The surface to be recognized on this GNAT family acetyltransferase from Pseudomonadota is chemically mixed. Glycine-rich loops offer backbone and little else, tyrosines present broad aromatic faces, and both acidic and basic side chains lie close by. A binder has to cover the nonpolar patches while repaying each polar group for the water it displaces. All the structures and binding outcomes described here are computed, with no affinity measurement behind them.

The target sequence is: MLTSAPVLETERLVLRGHRVEDFDAIAEQWANPDVVKYIGGTPSSRETSWSRLLRYPGHWQMLGFGYWAVCLHDGTFVGEVGIADYQRDITPSLEGLAEMGWVISPAFHGKGYALEAAQKVLEWADTHLDRQLCCIIDPEHIASIRLAEKCGFVAETDTEYYGSPTRIFKRSGPRF

The starting design, an 80-residue minibinder, is: GLVSEEERNRYRRQIESGAEGMEKNNPSPEALDEQNAWYNEIKELLDLSEFDPKGKARVEELLKKARELRRKLLPFLFPQ

Co-folded model of the target and the binder:
Amino acid sequence: MLTSAPVLETERLVLRGHRVEDFDAIAEQWANPDVVKYIGGTPSSRETSWSRLLRYPGHWQMLGFGYWAVCLHDGTFVGEVGIADYQRDITPSLEGLAEMGWVISPAFHGKGYALEAAQKVLEWADTHLDRQLCCIIDPEHIASIRLAEKCGFVAETDTEYYGSPTRIFKRSGPRF
Amino acid sequence: GLVSEEERNRYRRQIESGAEGMEKNNPSPEALDEQNAWYNEIKELLDLSEFDPKGKARVEELLKKARELRRKLLPFLFPQ
């Protein structure tokens, strides 16, 4: 069982485990209102971003899957993509599924980086992950919905998560 | 134009989900009072026979305030 993120490479990207040195870039990303518009709407404090950074190794260590830092080949931080189990208190339940997510820093939008990273993570998941994938997306977040659809996610239902409108998607993949 | 009953019901579900979420997390009396005041205004707007785009805009404004309050008070529930 993996205890840390494997390194994955694409034409333009390196996906790797998070490091403490990523903190400033992650804090800047999550403080940006454009990043959080559809995932809570409240920019994160540096303290919240520190806690977020420290959670990433926990998924890998305890579950054998988690998030990657997405970087250009020169090491420039671009965003984060990965797979989590947050044990969300949501109906219908996501129990037994793993939840995929993606965030690209606004300076790097419009370049196809989210799709490139997500497709590489899906390649990994299709051979290594023993759970079906889902994702949850605000119905008004059209760009993320289009990305999910390009990745083979299919909308299952609309619900609410702590008062927020939420669409649940599932992906069959080759093994589900 | 008037807002559809389907759209009104989506707002009602958001209120129900938000109220349940706040109560589960032992909110301060002040936070609960503030959310309840917003939700009560929304319920009154949703029950109007002539619920129009201006009323809808007000409902969305109040729902946004309630979401922001919950995110401030319960950040650990939104780990993304």
């Amino acid at each position: 069982m993996l205890t840390s993120a494997p390194v994955l490479e694409t034409e333009r990207l390196v996906l790797r485990g998070h490091r403490v040195e990523d903190f400033d870039a992650i804090a800047e990303q999550w403080a940006n209102p454009d990043v959080v518009k559809y995932i809570g709407g409240t920019p994160s404090s540096r303290e919240t971003s520190w806690s977020r950074l420290l959670r990433y190794p926990g998924h890998w260590q305890m579950l054998g899957f988690g998030y990657w830092a997405v970087c250009l080949h020169d090491g420039t931080f671009v965003g984060e993509v990965g797979i989590a189990d947050y044990q969300r208190d949501i109906t219908p339940s996501l129990e037994g599924l793993a939840e995929m997510g993606w965030v690209i820093s606004p300076a790097f939008h419009g370049k196809g980086y989210a799709l490139e990273a997500a497709q590489k993570v899906l390649e990994w998941a299709d051979t290594h992950l023993d759970r079906q994938l889902c994702c949850i997306i605000d119905p008004e977040h059209i760009a993320s919905i289009r990305l999910a659809e390009k990745c083979g996610f299919v909308a299952e239902t609309d619900t609410e998560y702590y008062g927020s409108p939420t669409r649940i998607f599932k992906r069959s993949g080759p093994r589900f | 134009g008037l807002v559809s009953e389907e759209e009104r019901n989506r707002y009602r579900r958001q209120i129900e989900s938000g109220a349940e979420g706040m109560e589960k997390n032992n909110p301060s009396p002040e936070a609960l009072d503030e959310q309840n005041a917003w939700y009560n205004e929304i319920k009154e707007l949703l029950d109007l026979s002539e619920f129009d785009p201006k009323g809808k805009a007000r409902v969305e404004e109040l729902l946004k305030k309630a979401r922001e309050l919950r995110r401030k008070l319960l950040p650990f529930l939104f780990p993304q």

In the starting model, the binder's first helix lies along the target segment from Glu160 to Pro165. Binder Arg13 forms a salt bridge with Glu160, Gln14 rests on Pro165, and Ser17 hydrogen bonds to the backbone of Tyr162 and Gly163. Farther along, binder Lys24 pairs with target Asp89. The third helix presents Arg67, Arg70 and Arg71, and the loop that follows it brings Leu77 and Phe78 against the target's tyrosines. Each mutant is made from the best design so far and compared with it.

Arg67Glu, in the binder's third helix, is predicted to diminish binding. The arginine packs against target Ser164, whereas the glutamate mutant cannot be placed on the target with confidence. The mutation both shortens the side chain and reverses its charge, so either lost packing or less suitable electrostatics could be responsible. Arg67 stays.

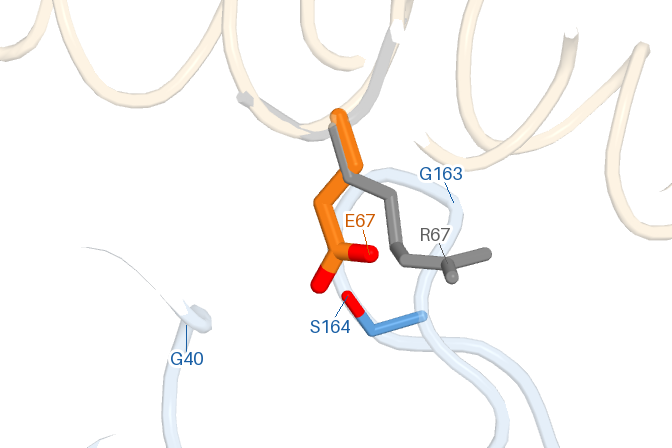
Arg67Glu is laid onto the earlier design's pose near target Gly40, Gly163 and Ser164, with the old side chain in gray, the new one in orange and target residues in blue. Each close-up shows one of several predicted models, with close polar atoms joined by dashes; the text counts only contacts that most of the models share.

Glu68Phe, at the next position, is computed to be unfavorable. The original glutamate only grazes Thr42 in a target loop, and with phenylalanine the arrangement of the complex becomes uncertain. A large hydrophobic ring may have little to gain beside this small polar residue, although so faint a starting contact offers no firm explanation.

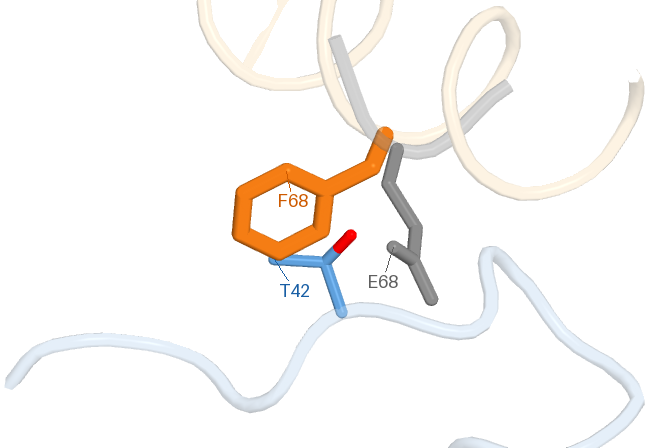
Glu68Phe is shown beside target Thr42.

The Phe78Lys mutant is predicted to bind worse. In the binder's terminal loop, Phe78 packs against target Tyr161 and Tyr162, and no reliable pose emerges once it is replaced. Aromatic rings offer one another broad, rigid surfaces that shed water readily. A flexible lysine, whose charged tip is costly to bury, is probably a poor substitute, and the phenylalanine is retained.

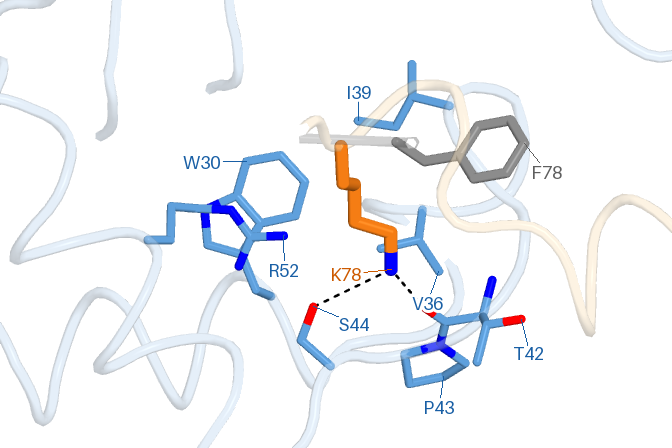
Phe78Lys is shown with target residues including Trp30, Ile39, Thr42 and Arg52.

Gly18Trp, in the first helix, brings a predicted loss. The glycine is in marginal contact with target Tyr162 and Gly163, while the tryptophan mutant has no well-defined position on the target. The absence of a side chain may be what lets this helix approach closely enough for neighboring Ser17 to reach the target backbone. An indole ring could crowd that approach.

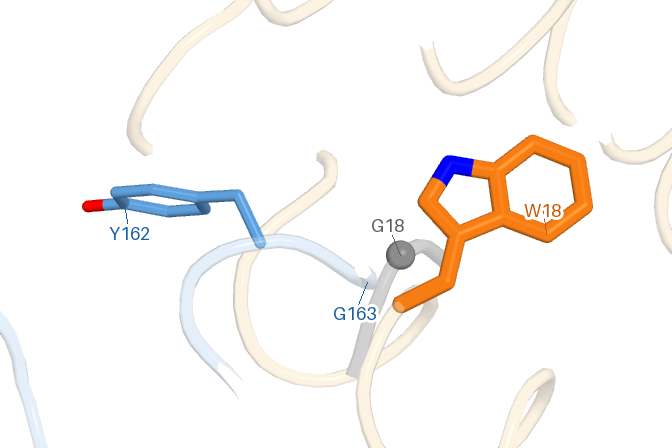
Gly18Trp is shown next to target Tyr162 and Gly163.

With Arg13Val, the design is expected to be a weaker binder. Arg13 lies against target Glu160 and pairs with its carboxylate, so one side chain supplies both packing and charge complementarity. Valine is short and neutral and cannot form a salt bridge, which plausibly explains why the model no longer settles on a binding mode.

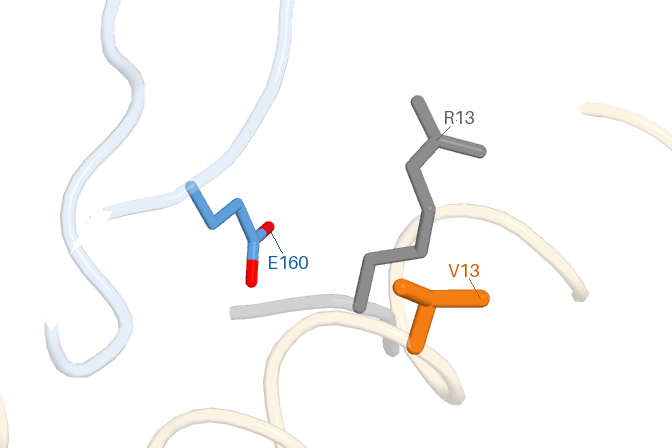
Arg13Val is shown opposite target Glu160.

Glu68Asn is also predicted to diminish binding. The glutamate's light touch on target Thr42 again gives way to an unresolved complex. Because asparagine is small and polar, bulk and hydrophobicity cannot account for both results at this position. Both replacements remove a negative charge and may suit the helix less well than glutamate, but these remain conjectures. The starting design is still the best design so far.

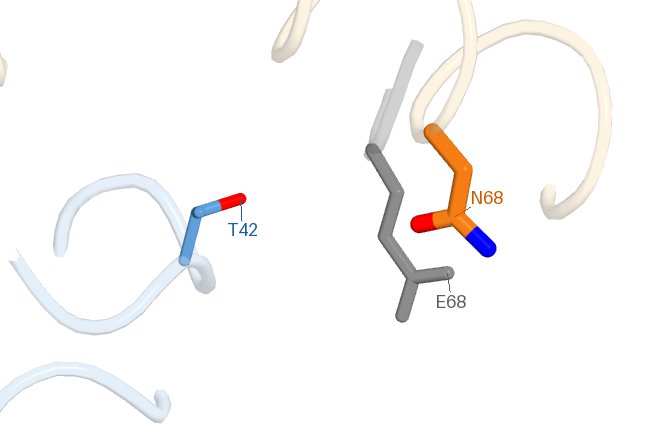
Glu68Asn is shown near target Thr42.

Leu74Phe, in the loop after the third helix, is predicted to boost binding. Neither the leucine nor the phenylalanine keeps a steady contact with the target, so the contacts do not explain the gain. The ring might pack within the binder and help hold the terminal loop in a useful shape. This mutant becomes the best design so far, and Phe74 is carried forward.

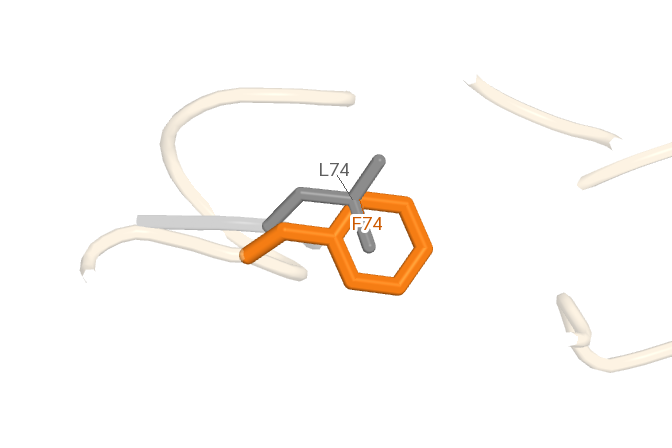
Leu74Phe is shown with no target residue close enough to be drawn.

On this new background, Arg13Tyr produces a large predicted loss. The salt bridge and packing with target Glu160 are replaced by a complex whose geometry is in doubt. Tyrosine has more reach than valine and can donate a hydrogen bond, yet it too is uncharged. Size and a polar tip appear insufficient to stand in for the arginine.

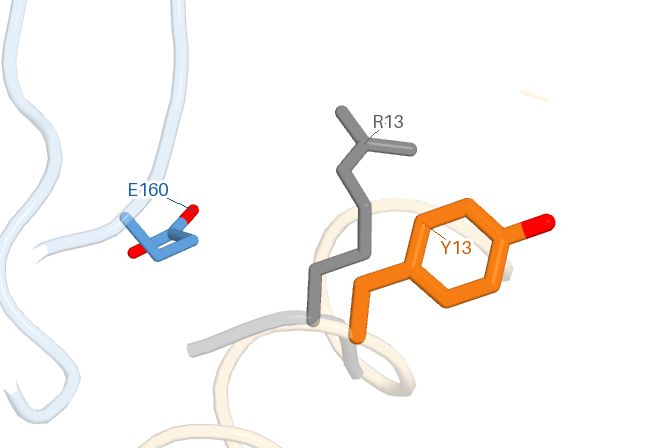
Arg13Tyr is shown facing target Glu160.

The Pro79Leu mutant is predicted to bind far worse. Near the binder's C-terminus, Pro79 packs on target Tyr86, and its backbone accepts hydrogen bonds from Arg52 and Arg55 in a target helix. With leucine, no dependable placement is found. Leucine has the same backbone carbonyl, but it lacks the ring that restricts the chain and may keep that carbonyl aimed at the arginines.

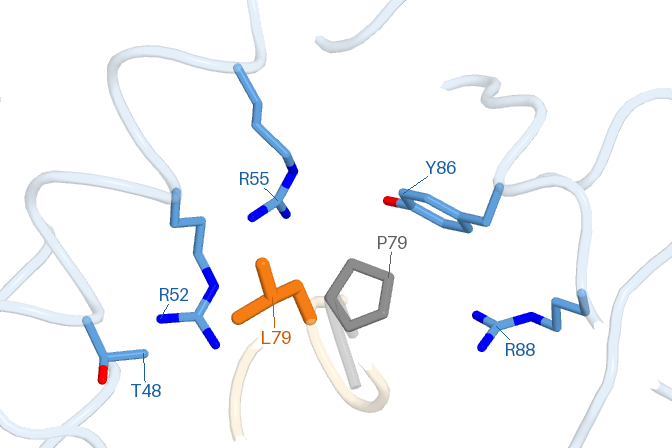
Pro79Leu is shown among target Thr48, Arg52, Arg55, Tyr86 and Arg88.

Arg10Lys, in the first helix, leaves predicted binding essentially unchanged. The arginine just brushes target Glu160, and the lysine makes no lasting contact with the target. The positive charge is preserved and the lost contact is marginal, which is consistent with a peripheral role. With no clear advantage to the mutation, Arg10 is kept.

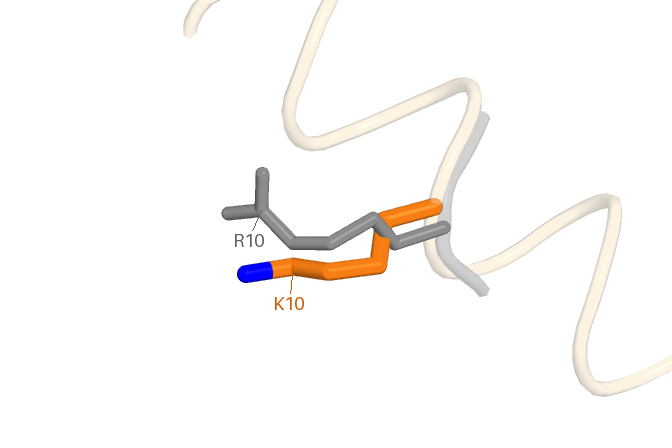
Arg10Lys is shown without target residues, as none lies near enough to be drawn.

Arg13Thr is computed to be strongly unfavorable. Where arginine reaches and pairs with target Glu160, the short, neutral threonine leaves the binder without a convincing pose. Valine, tyrosine and threonine differ in size and polarity, but all lack a positive charge. The simplest inference is that the salt bridge matters, although lysine is untested here and arginine's particular shape may also count.

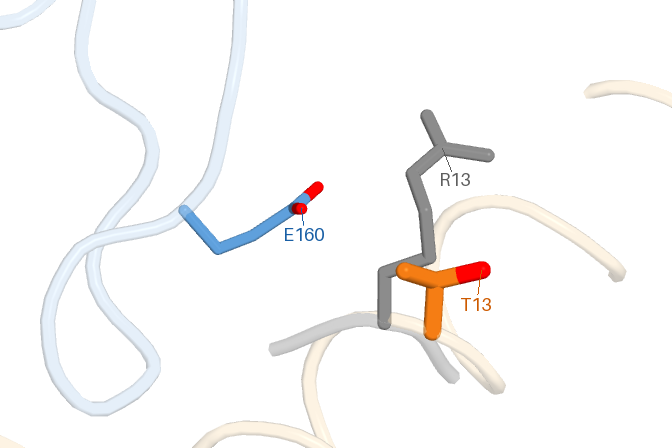
Arg13Thr is shown with target Glu160.

With Pro75Phe, in the terminal loop, the design is expected to be a much weaker binder. The proline has only a glancing contact with target Thr48, and the mutant's docking is uncertain. That contact seems too small to explain so large an effect. Proline may instead shape the loop leading to Leu77 and Phe78, or phenylalanine may be too bulky for the space.

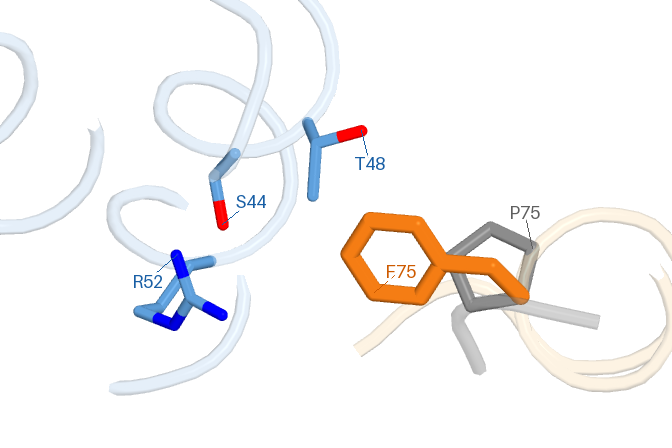
Pro75Phe is shown near target Ser44, Thr48 and Arg52.

Pro79Phe is predicted to diminish binding sharply. A phenyl ring might in principle stack on target Tyr86, but the model yields no trustworthy complex to succeed the proline's packing and its backbone bonds to Arg52 and Arg55. Together with the leucine result, this suggests that the position needs proline's compact, constrained shape more than added hydrophobic surface. Both prolines remain, and the Leu74Phe mutant is still the best design so far.

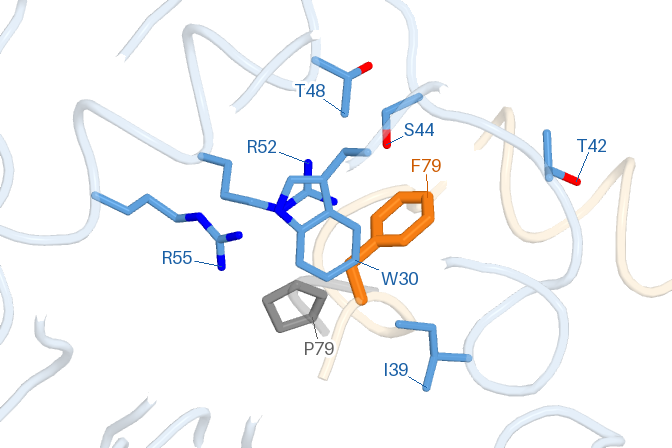
Pro79Phe is shown with target residues including Trp30, Ile39, Arg52 and Arg55.

Arg71His, in the third helix, gives a predicted gain. In the best design so far, Arg71 hydrogen bonds to the backbone of target Ile39 and packs on Gly40 and Thr42, and histidine does the same. The unchanged contacts leave the improvement unexplained. One possibility is that a compact, largely neutral imidazole satisfies this loop at a lower cost in desolvation and lost flexibility. His71 joins Phe74 in the best design so far.

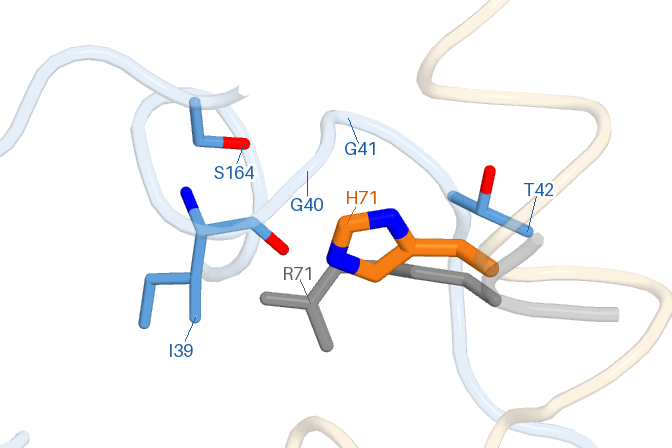
Arg71His is shown beside the target loop of Ile39, Gly40, Gly41 and Thr42, along with Ser164.

Arg70Met, one residue earlier, is computed to be favorable. The arginine hydrogen bonds to the backbone of target Tyr162, whereas methionine only skims that residue, and binder Arg67 gains packing against target Gly163. A hydrogen bond can be worth little if a charged group must shed water to make it. Methionine may avoid that cost or let Arg67 settle closer, and the mutation is carried forward.

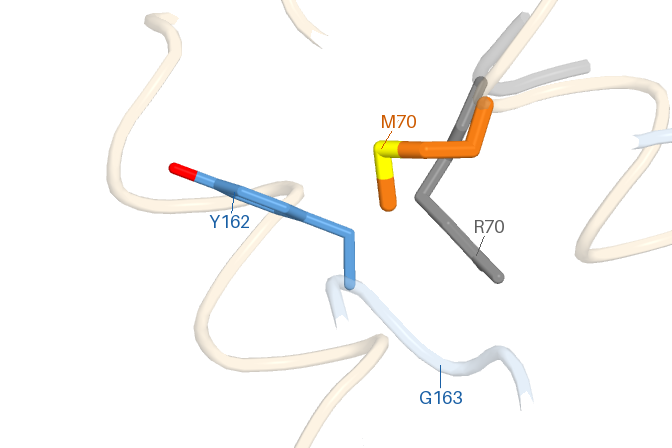
Arg70Met is shown by target Tyr162 and Gly163.

The best design overall combines Leu74Phe, Arg71His and Arg70Met, and is predicted to bind far better than the starting design. Its sequence is: GLVSEEERNRYRRQIESGAEGMEKNNPSPEALDEQNAWYNEIKELLDLSEFDPKGKARVEELLKKARELMHKLFPFLFPQ

Its interface is modelled with confidence and keeps the first helix's main contacts. Binder Arg67 now spans target Gly163, Ser164 and Pro165, while Glu68 packs on Gly41 and hydrogen bonds through its backbone to Thr42. Binder Gln80 nestles against target Trp30, Tyr67 and Tyr86, with a backbone hydrogen bond to Arg88. One possible liability is binder Glu60, which sits near the like charge of target Glu140.

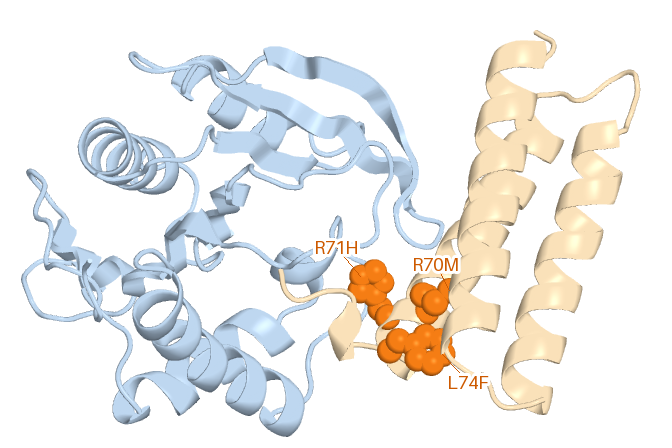
The whole final complex is shown with the target in pale blue, the binder in pale orange and the side chains that differ from the start as orange spheres.

For this target, the predictions favor a binder that embraces the segment from Glu160 to Pro165. On the binder, that means a long, positive side chain at position 13 to pair with target Glu160, room for close approach at 18, arginine at 67, and an aromatic ring at 78 against target Tyr161 and Tyr162. Binder Ser17, Leu77 and Lys24 add polar contacts throughout, although their importance is untested. Beside the target's exposed loop backbone, the predictions prefer methionine at 70 and histidine at 71 to arginine, with glutamate retained at 68. In the terminal loop they favor phenylalanine at 74 and proline at both 75 and 79. They argue against neutralizing position 13, making 67 acidic, putting lysine at 78, or placing bulky hydrophobic groups at 18, 68, 75 or 79.